A tryptophan lies exposed on a strand face of the Ig-like C2-type domain of human macrophage colony-stimulating factor 1 receptor, sharing that surface with leucines, arginines and small polar side chains. This domain was the target, and the binder was a nanobody. All structures and effects on binding described here were computed rather than measured, and they may be mistaken.

Target sequence: AYLNLSSEQNLIQEVTVGEGLNLKVMVEAYPGLQGFNWTYLGPFSDHQPEPKLANATTKDTYRHTFTLSLPRLKPSEAGRYSFLARNPGGWRALTFELTLR

Starting nanobody: QVQLQESGGGLVQAGGSLRLSCAASGSTSYIFVLGWYRQAPGKQRELVAHSILGEDPYYADSVKGRFTISRDNAKNTVYLQMNSLKPEDTAVYYCNAITLEGNFLTTRYWGQGTQVTVSS

A model of the two together, with the target as the first chain:
């Protein structure tokens, strides 16, 4: 069993309030995922942002791309985001940090 | 519902050490993330360290090399060992937990905070 998470994006990004951005995680999983989500870790809000997700499947059926979209960034949406996934091989996370300016 | 209780704060001279503990109680299947935040008067709350299952521990640059986060899963307790303390480490330290529910929804919990004061 394996579960690997990666991103082509820098995990630490400087971002501007009011602009849109997408966070993308590439997943390689065998057996397939039992579950996943995006979690806001803080610190600037206790509420989870409402994500807009676009799923993509690569030509390899064991690979998927998950996207968190923040179309108009608010100051309370800066901070750390983690993509969490699980398959029979265990749990894995990949964490991004969004810093203002 | 999870309750978080911090302990171990106090007054310490610069260069000293403290160990913070956060005990989690209540019914939960998994605690995915356990971490420590701090907030000094007049400043925004900042992440100090966190432990996420499936990743190495994370530390803010300002504490790297001086602080160590660890878990005792049998006691559902996370620790923050703080060495070589500086006056700028003075803050209220908050434990934070993120639990995973059975439908893969997550719930965030905060402790009430413990004061750490570092005098010169």
């Amino acid at each position: 069993a394996y579960l690997n998470l990666s991103s082509e994006q820098n995990l630490i990004q400087e971002v501007t309030v009011g602009e849109g951005l997408n966070l993308k995680v590439m997943v390689e999983a065998y057996p397939g995922l039992q579950g996943f989500n995006w979690t806001y870790l803080g610190p600037f809000s206790d509420h989870q942002p409402e994500p807009k997700l676009a799923n993509a499947t690569t030509k390899d059926t064991y690979r998927h791309t998950f996207t968190l979209s923040l179309p108009r960034l608010k100051p309370s949406e800066a901070g750390r985001y983690s993509f969490l996934a699980r398959n029979p091989g265990g749990w894995r996370a990949l964490t991004f940090e969004l810093t203002l300016r | 519902q999870v309750q978080l209780q911090e302990s171990g704060g106090g007054l310490v001279q610069a260069g000293g050490s403290l160990r913070l503990s956060c005990a989690a109680s209540g019914s939960t299947s998994y605690i995915f993330v356990l971490g420590w935040y701090r907030q000094a008067p007049g400043k925004q709350r900042e992440l100090v360290a966190h432990s996420i299952l499936g990743e190495d521990p994370y530390y803010a640059d300002s504490v790297k090399g001086r602080f160590t986060i660890s878990r005792d899963n049998a006691k559902n307790t996370v620790y923050l060992q703080m060495n070589s303390l500086k006056p700028e480490d003075t803050a209220v330290y908050y434990c934070n937990a993120i639990t995973l529910e059975g439908n893969f929804l997550t719930t965030r919990y905060w402790g009430q905070g413990t004061q750490v004061t570092v005098s010169s």

Numbering is sequential along each chain, with no antibody scheme applied. At the start, the binder's Tyr30, Leu100 and Phe104 gathered around target Trp91, and its Phe32 rested on target Leu84. Binder Leu47, His50 and Tyr58 lay against target Arg80.

The first mutant, G54S/Y58F in CDR2, left computed binding about level. Position 54 made no lasting contact as either residue, and Phe58 leaned on target Arg80 as tyrosine had, suggesting that the hydroxyl mattered little here. The starting design remained the current lead.

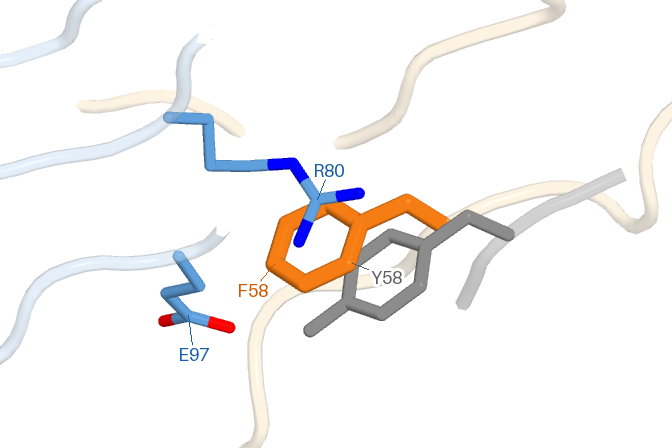
Y58F beside target Arg80 and Glu97, with the old side chain gray, the new one orange and target residues blue. In every panel, a dashed line is a polar contact in that particular model; the text goes by what most predictions agree on, which may be fewer bonds.

With E101D/F104M in CDR3, predicted affinity rose, and both swaps were kept. Position 101 stayed off the target. Met104 preserved the backbone hydrogen bond to target Asn37 and the contacts with Gly35 and Arg86, while trading Gln34 and Trp91 for Phe36, Leu84 and Ala85. A flexible hydrophobic chain may have followed these strands better than a ring, though it was not tested alone.

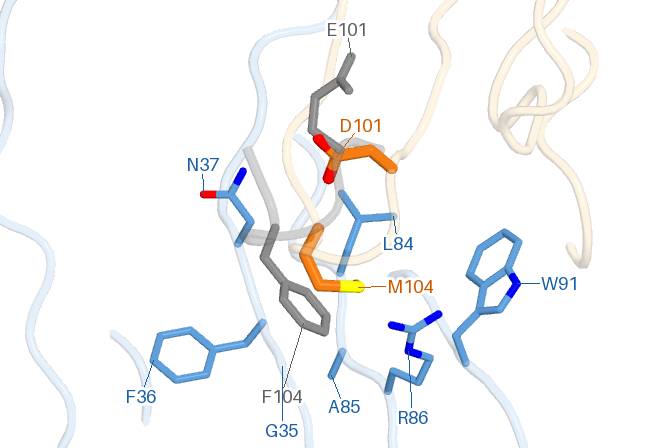
F104M and E101D, with target Gly35, Phe36, Asn37, Leu84, Arg86 and Trp91.

Y30F/L100F strengthened the modelled interaction and became the current lead. In CDR3, Leu100 had by now been resting on target Leu84, whereas Phe100 covered both Leu84 and Trp91, plausibly burying more hydrophobic surface. Position 30 in CDR1 shifted from grazing target Arg86 to grazing Trp91.

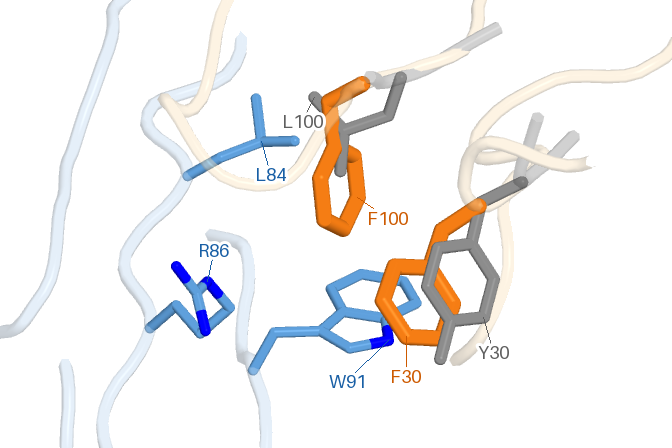
L100F and Y30F near target Leu84, Arg86 and Trp91.

Computed binding went down with I98G/G102E in CDR3, and the pair was dropped. Gly98 had no side chain to replace isoleucine against target Leu41, and Glu102 lost the backbone hydrogen bond that glycine had made to target Arg86. Either loss could have been responsible.

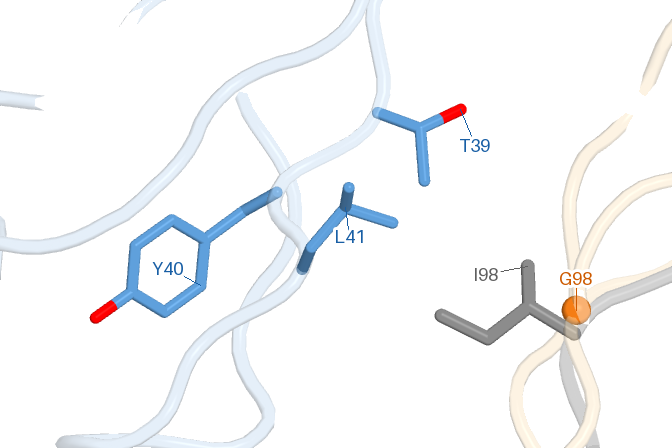
I98G opposite target Thr39, Tyr40 and Leu41.

F30W/I52M/F100H/R108S, spanning all three CDRs, was predicted to bind far more weakly and was discarded. Trp30 settled against target Arg86 and Trp91, and Met52 added target Ser82 to its Leu41 contact. His100, however, left target Trp91 and hydrogen-bonded to Thr39, while Ser108 lost arginine's bond to the backbone of target Asp46. A polar ring on the hydrophobic patch was one plausible cost among several.

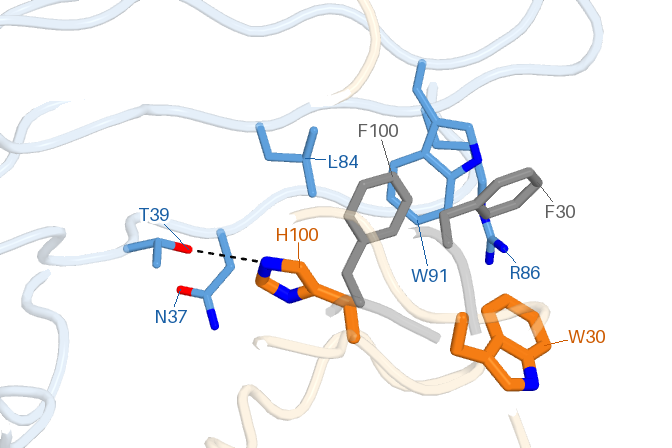
F100H and F30W among target Asn37, Thr39, Leu84, Arg86 and Trp91.

For F30A/L53Y/Y58D, the predicted effect was strongly negative, so the current lead stood. Ala30 lost a faint contact with target Trp91, which Tyr53 in CDR2 met as leucine had. Asp58 formed a salt bridge with target Arg80, but an exposed ion pair pays for shedding water and may have been a poor exchange for a ring. Several CDR3 contacts also disappeared.

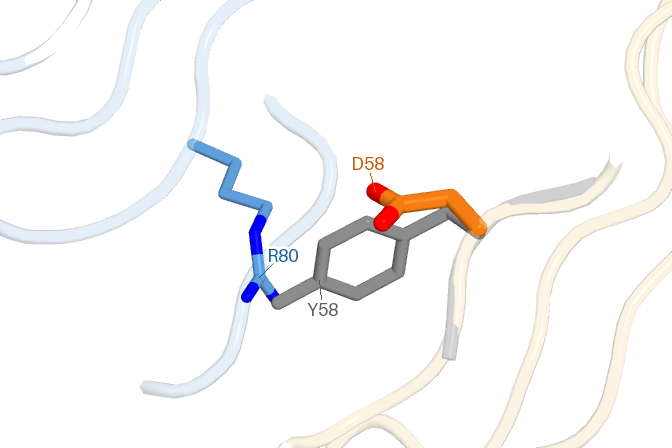
Y58D at target Arg80, with the old binder laid onto the new pose.

Predicted affinity fell with F100I/R108H, and neither swap was kept. Ile100 still reached target Leu84 and Trp91, though a branched chain lacks phenylalanine's flat face. His108 exchanged the bond to target Asp46 for bonds to Gln48 and the Tyr40 backbone. With gains and losses elsewhere too, the contacts gave no clear explanation.

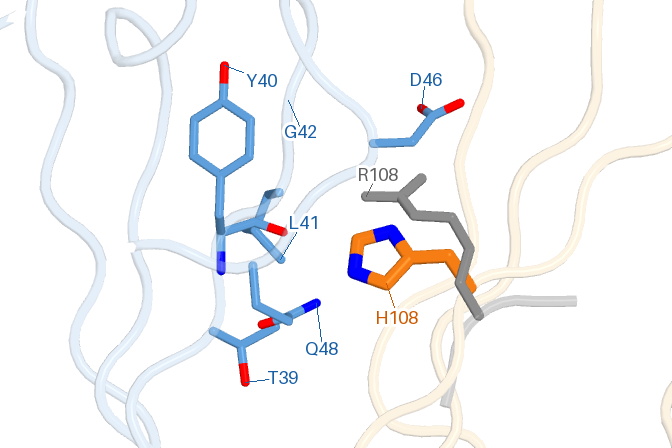
R108H near target Tyr40, Leu41, Asp46 and Gln48.

M104S/T106N in CDR3 weakened the modelled interaction and was set aside. Ser104 hydrogen-bonded to the backbone of target Phe36 but gave up methionine's broad packing. Asn106 bonded to target Asn37 and Thr39, where threonine had simply rested on Thr39. The pose shifted, and the new polar bonds apparently did not repay the lost hydrophobic cover.

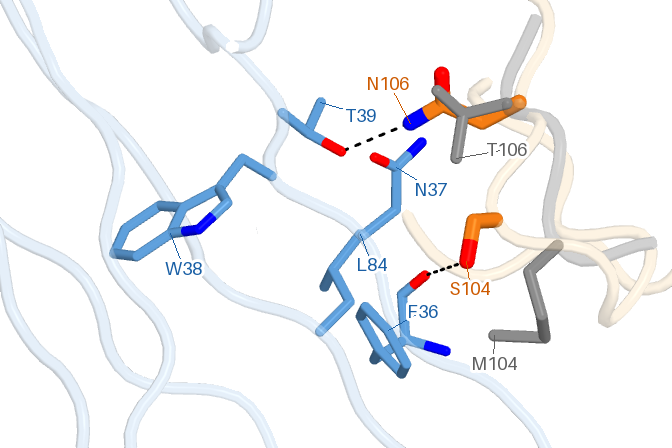
M104S and T106N by target Phe36, Asn37, Thr39 and Leu84, with the old binder overlaid on the new pose.

I98A/L105K, also in CDR3, made no appreciable difference to predicted affinity and was not adopted. Ala98 only skimmed target Leu41, and Lys105 stayed at the fringe of target Asn37, like leucine before it. Isoleucine's bulk at 98 thus seemed dispensable, which pointed to glycine's flexibility or to Glu102 in the earlier I98G/G102E result.

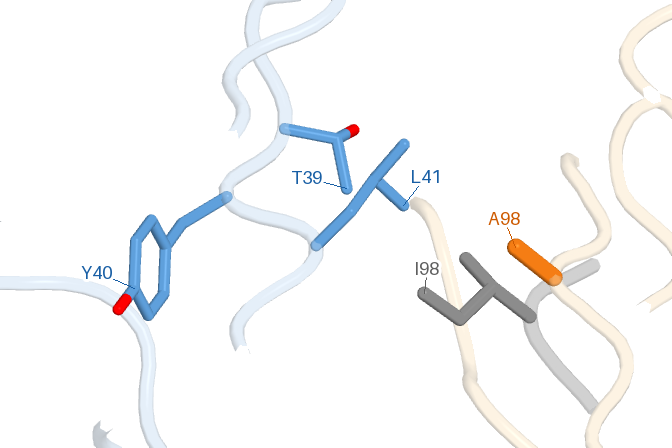
I98A facing target Thr39, Tyr40 and Leu41.

Computed binding went up with S29D/F32L/G102R, which became the current lead. In CDR1, position 29 remained out of contact, and Leu32 held only target Leu84, where phenylalanine had also met Leu41, Ser82, Trp91 and Ala93. Arg102 retained the backbone bond to target Arg86 and now lay against that residue despite their like charges. Arginines can stack, which may have helped, but the contacts did not readily account for the gain.

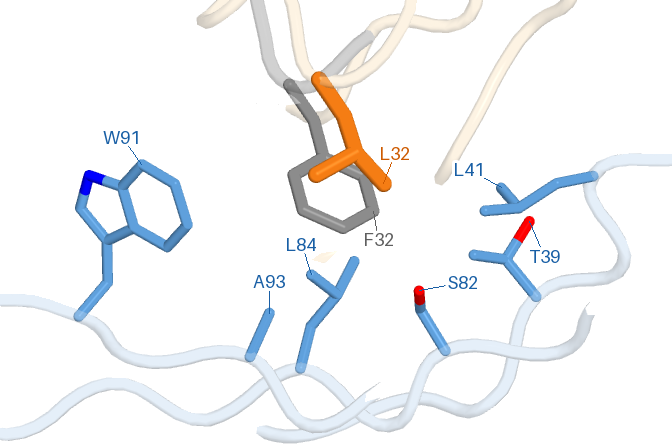
F32L over target Leu41, Ser82, Leu84, Trp91 and Ala93.

T28I/I52V/P57L/T106R was predicted to bind more tightly, and all four swaps were carried forward. Thr106 had engaged only target Thr39; Arg106 stretched along Thr39 and Gln48 and hydrogen-bonded to Asn37 and the Trp38 backbone. Its reach and hydrogen-bond donors seemed well suited to this polar edge. Ile28 in CDR1 stayed clear of the target, while in CDR2 Val52 loosened a contact with target Leu41 and Leu57 brushed target Arg80.

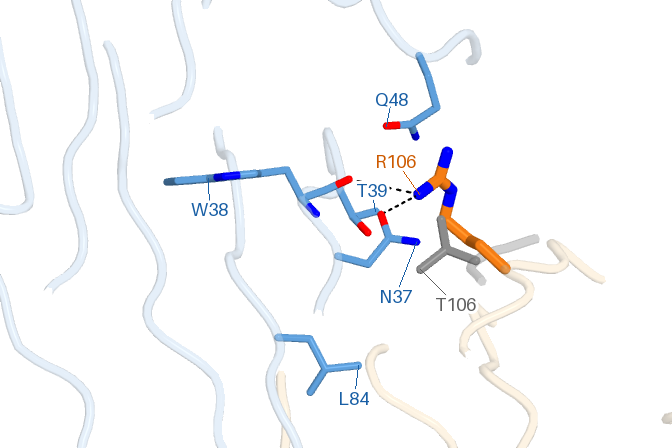
T106R alongside target Asn37, Trp38, Thr39 and Gln48.

With L32I/R106K, predicted affinity fell sharply, and the current lead was retained. Lys106 kept the charge and the contact with target Thr39 but made none of arginine's hydrogen bonds, suggesting that charge alone was insufficient. Ile32 pressed on target Leu84 and Trp91, where leucine had been making only glancing contacts, and binder Phe30 came off Leu84.

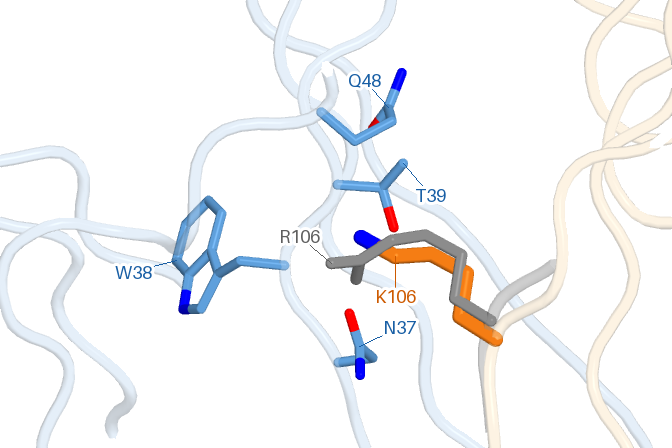
R106K with target Asn37, Trp38, Thr39 and Gln48.

F100I/R102S made the modelled interaction much weaker and was dropped. Ile100 stayed on target Leu84 and Trp91 but lost Asn37. Ser102 kept the backbone bond to target Arg86 without arginine's packing, and binder Met104 also lost hold of Arg86. Both smaller side chains probably covered less surface, though their shares could not be separated.

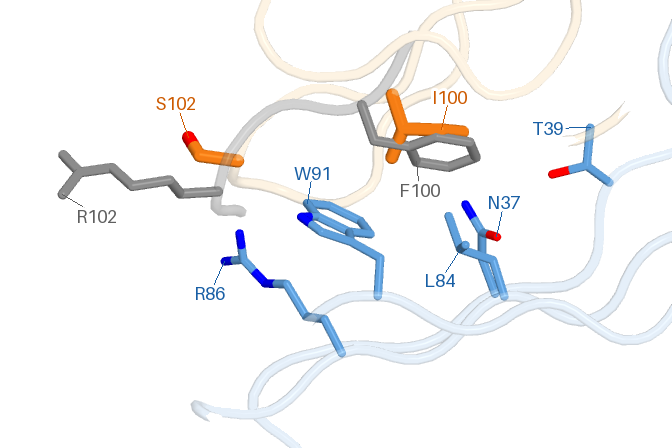
F100I and R102S near target Asn37, Leu84, Arg86 and Trp91.

The predicted effect of F30L/V52Q/Y58D/D101E was negative and large, and none of it was kept. Leu30 matched phenylalanine's contacts, Gln52 leaned on target Leu41, and Glu101 lost a marginal touch on target Trp91. Asp58 scarcely reached target Arg80, and binder His50 lost both its hydrogen bond and its packing there. Uncovering Arg80 was a likely contributor.

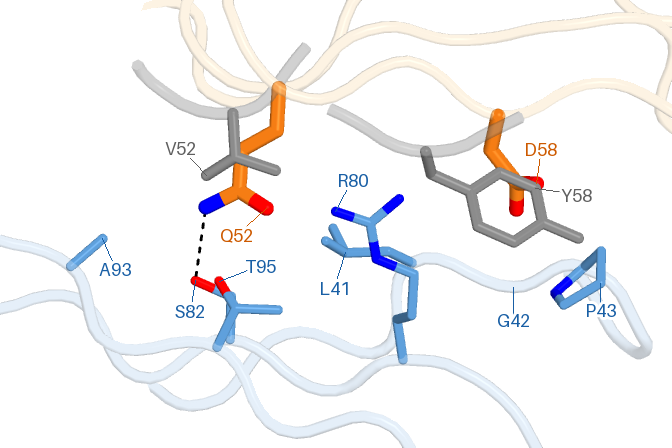
V52Q and Y58D around target Leu41, Arg80, Ser82 and Thr95.

L32I/D101T was predicted to bind more weakly and was set aside. Ile32 again sat on target Leu84 and Trp91, while binder Phe30 and Met104 left Leu84, as though crowded out. Thr101 lost aspartate's slight contact with target Trp91. The milder decline than with L32I/R106K suggested that Lys106 had carried a cost of its own.

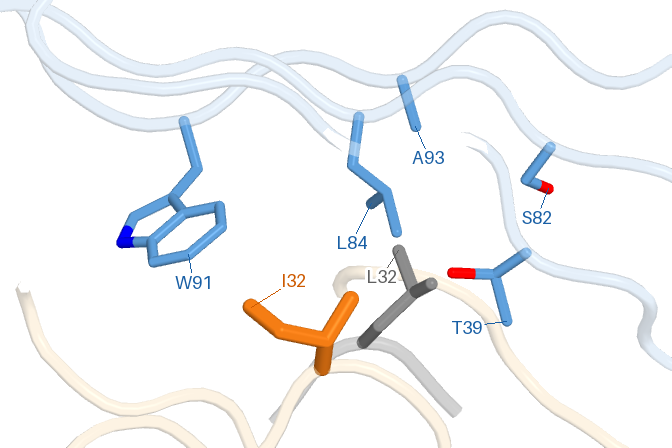
L32I above target Thr39, Ser82, Leu84, Trp91 and Ala93.

With F30V/R108D, computed binding went up, and both swaps were kept. Val30 stayed on target Trp91 but released Leu84, and Asp108 gave up arginine's faint contacts with target Tyr40 and Asp46. Elsewhere, binder Leu53 gained target Arg92, and binder Phe100 moved from target Asn37 to Thr39. The swapped residues' own contacts did not explain the improvement.

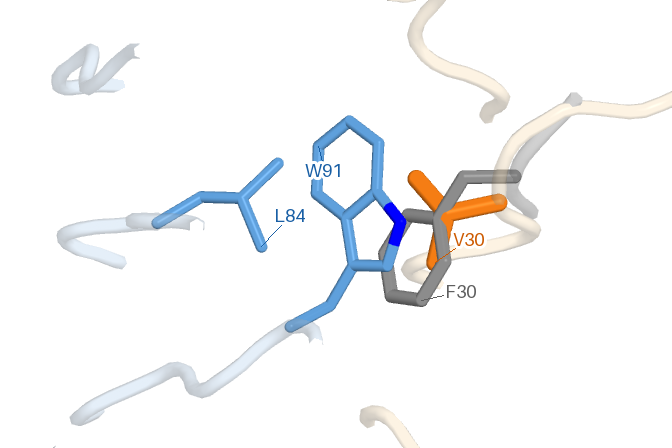
F30V next to target Leu84 and Trp91.

That mutant was the best design overall, predicted to bind far more tightly than the start, with a confidently modelled interface. It carried T28I/S29D/Y30V/F32L/I52V/P57L/L100F/E101D/G102R/F104M/T106R/R108D.

Final nanobody: QVQLQESGGGLVQAGGSLRLSCAASGSIDVILVLGWYRQAPGKQRELVAHSVLGEDLYYADSVKGRFTISRDNAKNTVYLQMNSLKPEDTAVYYCNAITFDRNMLRTDYWGQGTQVTVSS

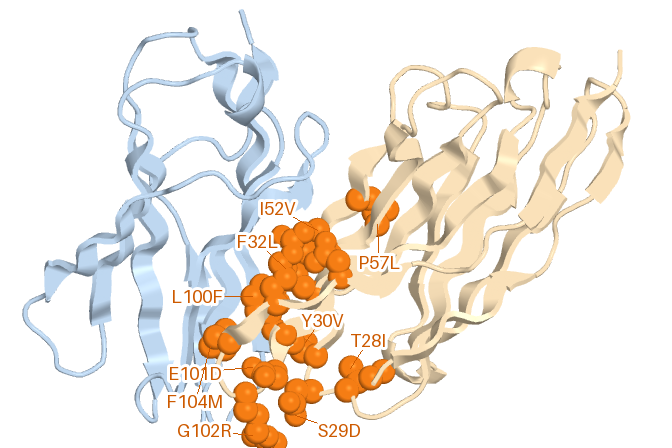
The whole final complex, with the target pale blue, the binder pale orange and side chains that differ from the start as orange spheres.

The predictions favored a binder whose CDR3 covered the target's hydrophobic patch and bonded to its polar edge. That meant phenylalanine at 100 over target Leu84, and a flexible methionine at 104 spanning target Gly35 to Asn37, Leu84, Arg86 and Trp91. Arginine at 102 lay against target Arg86, and arginine at 106 bonded to the strand carrying target Thr39. In CDR2, His50, Asp56 and an aromatic residue at 58 held target Arg80 through a hydrogen bond, a salt bridge and packing. CDR1 needed no rings at 30 or 32, where valine and leucine served.

The predictions disfavored mutants with aspartate at binder position 58, isoleucine at 32 or 100, histidine at 100, serine at 102 or 104, or lysine at 106. Every swap came with others, so each preference remained an inference. Across the series, new polar bonds did not appear to compensate for giving up the broad packing side chains at 58, 100 and 104.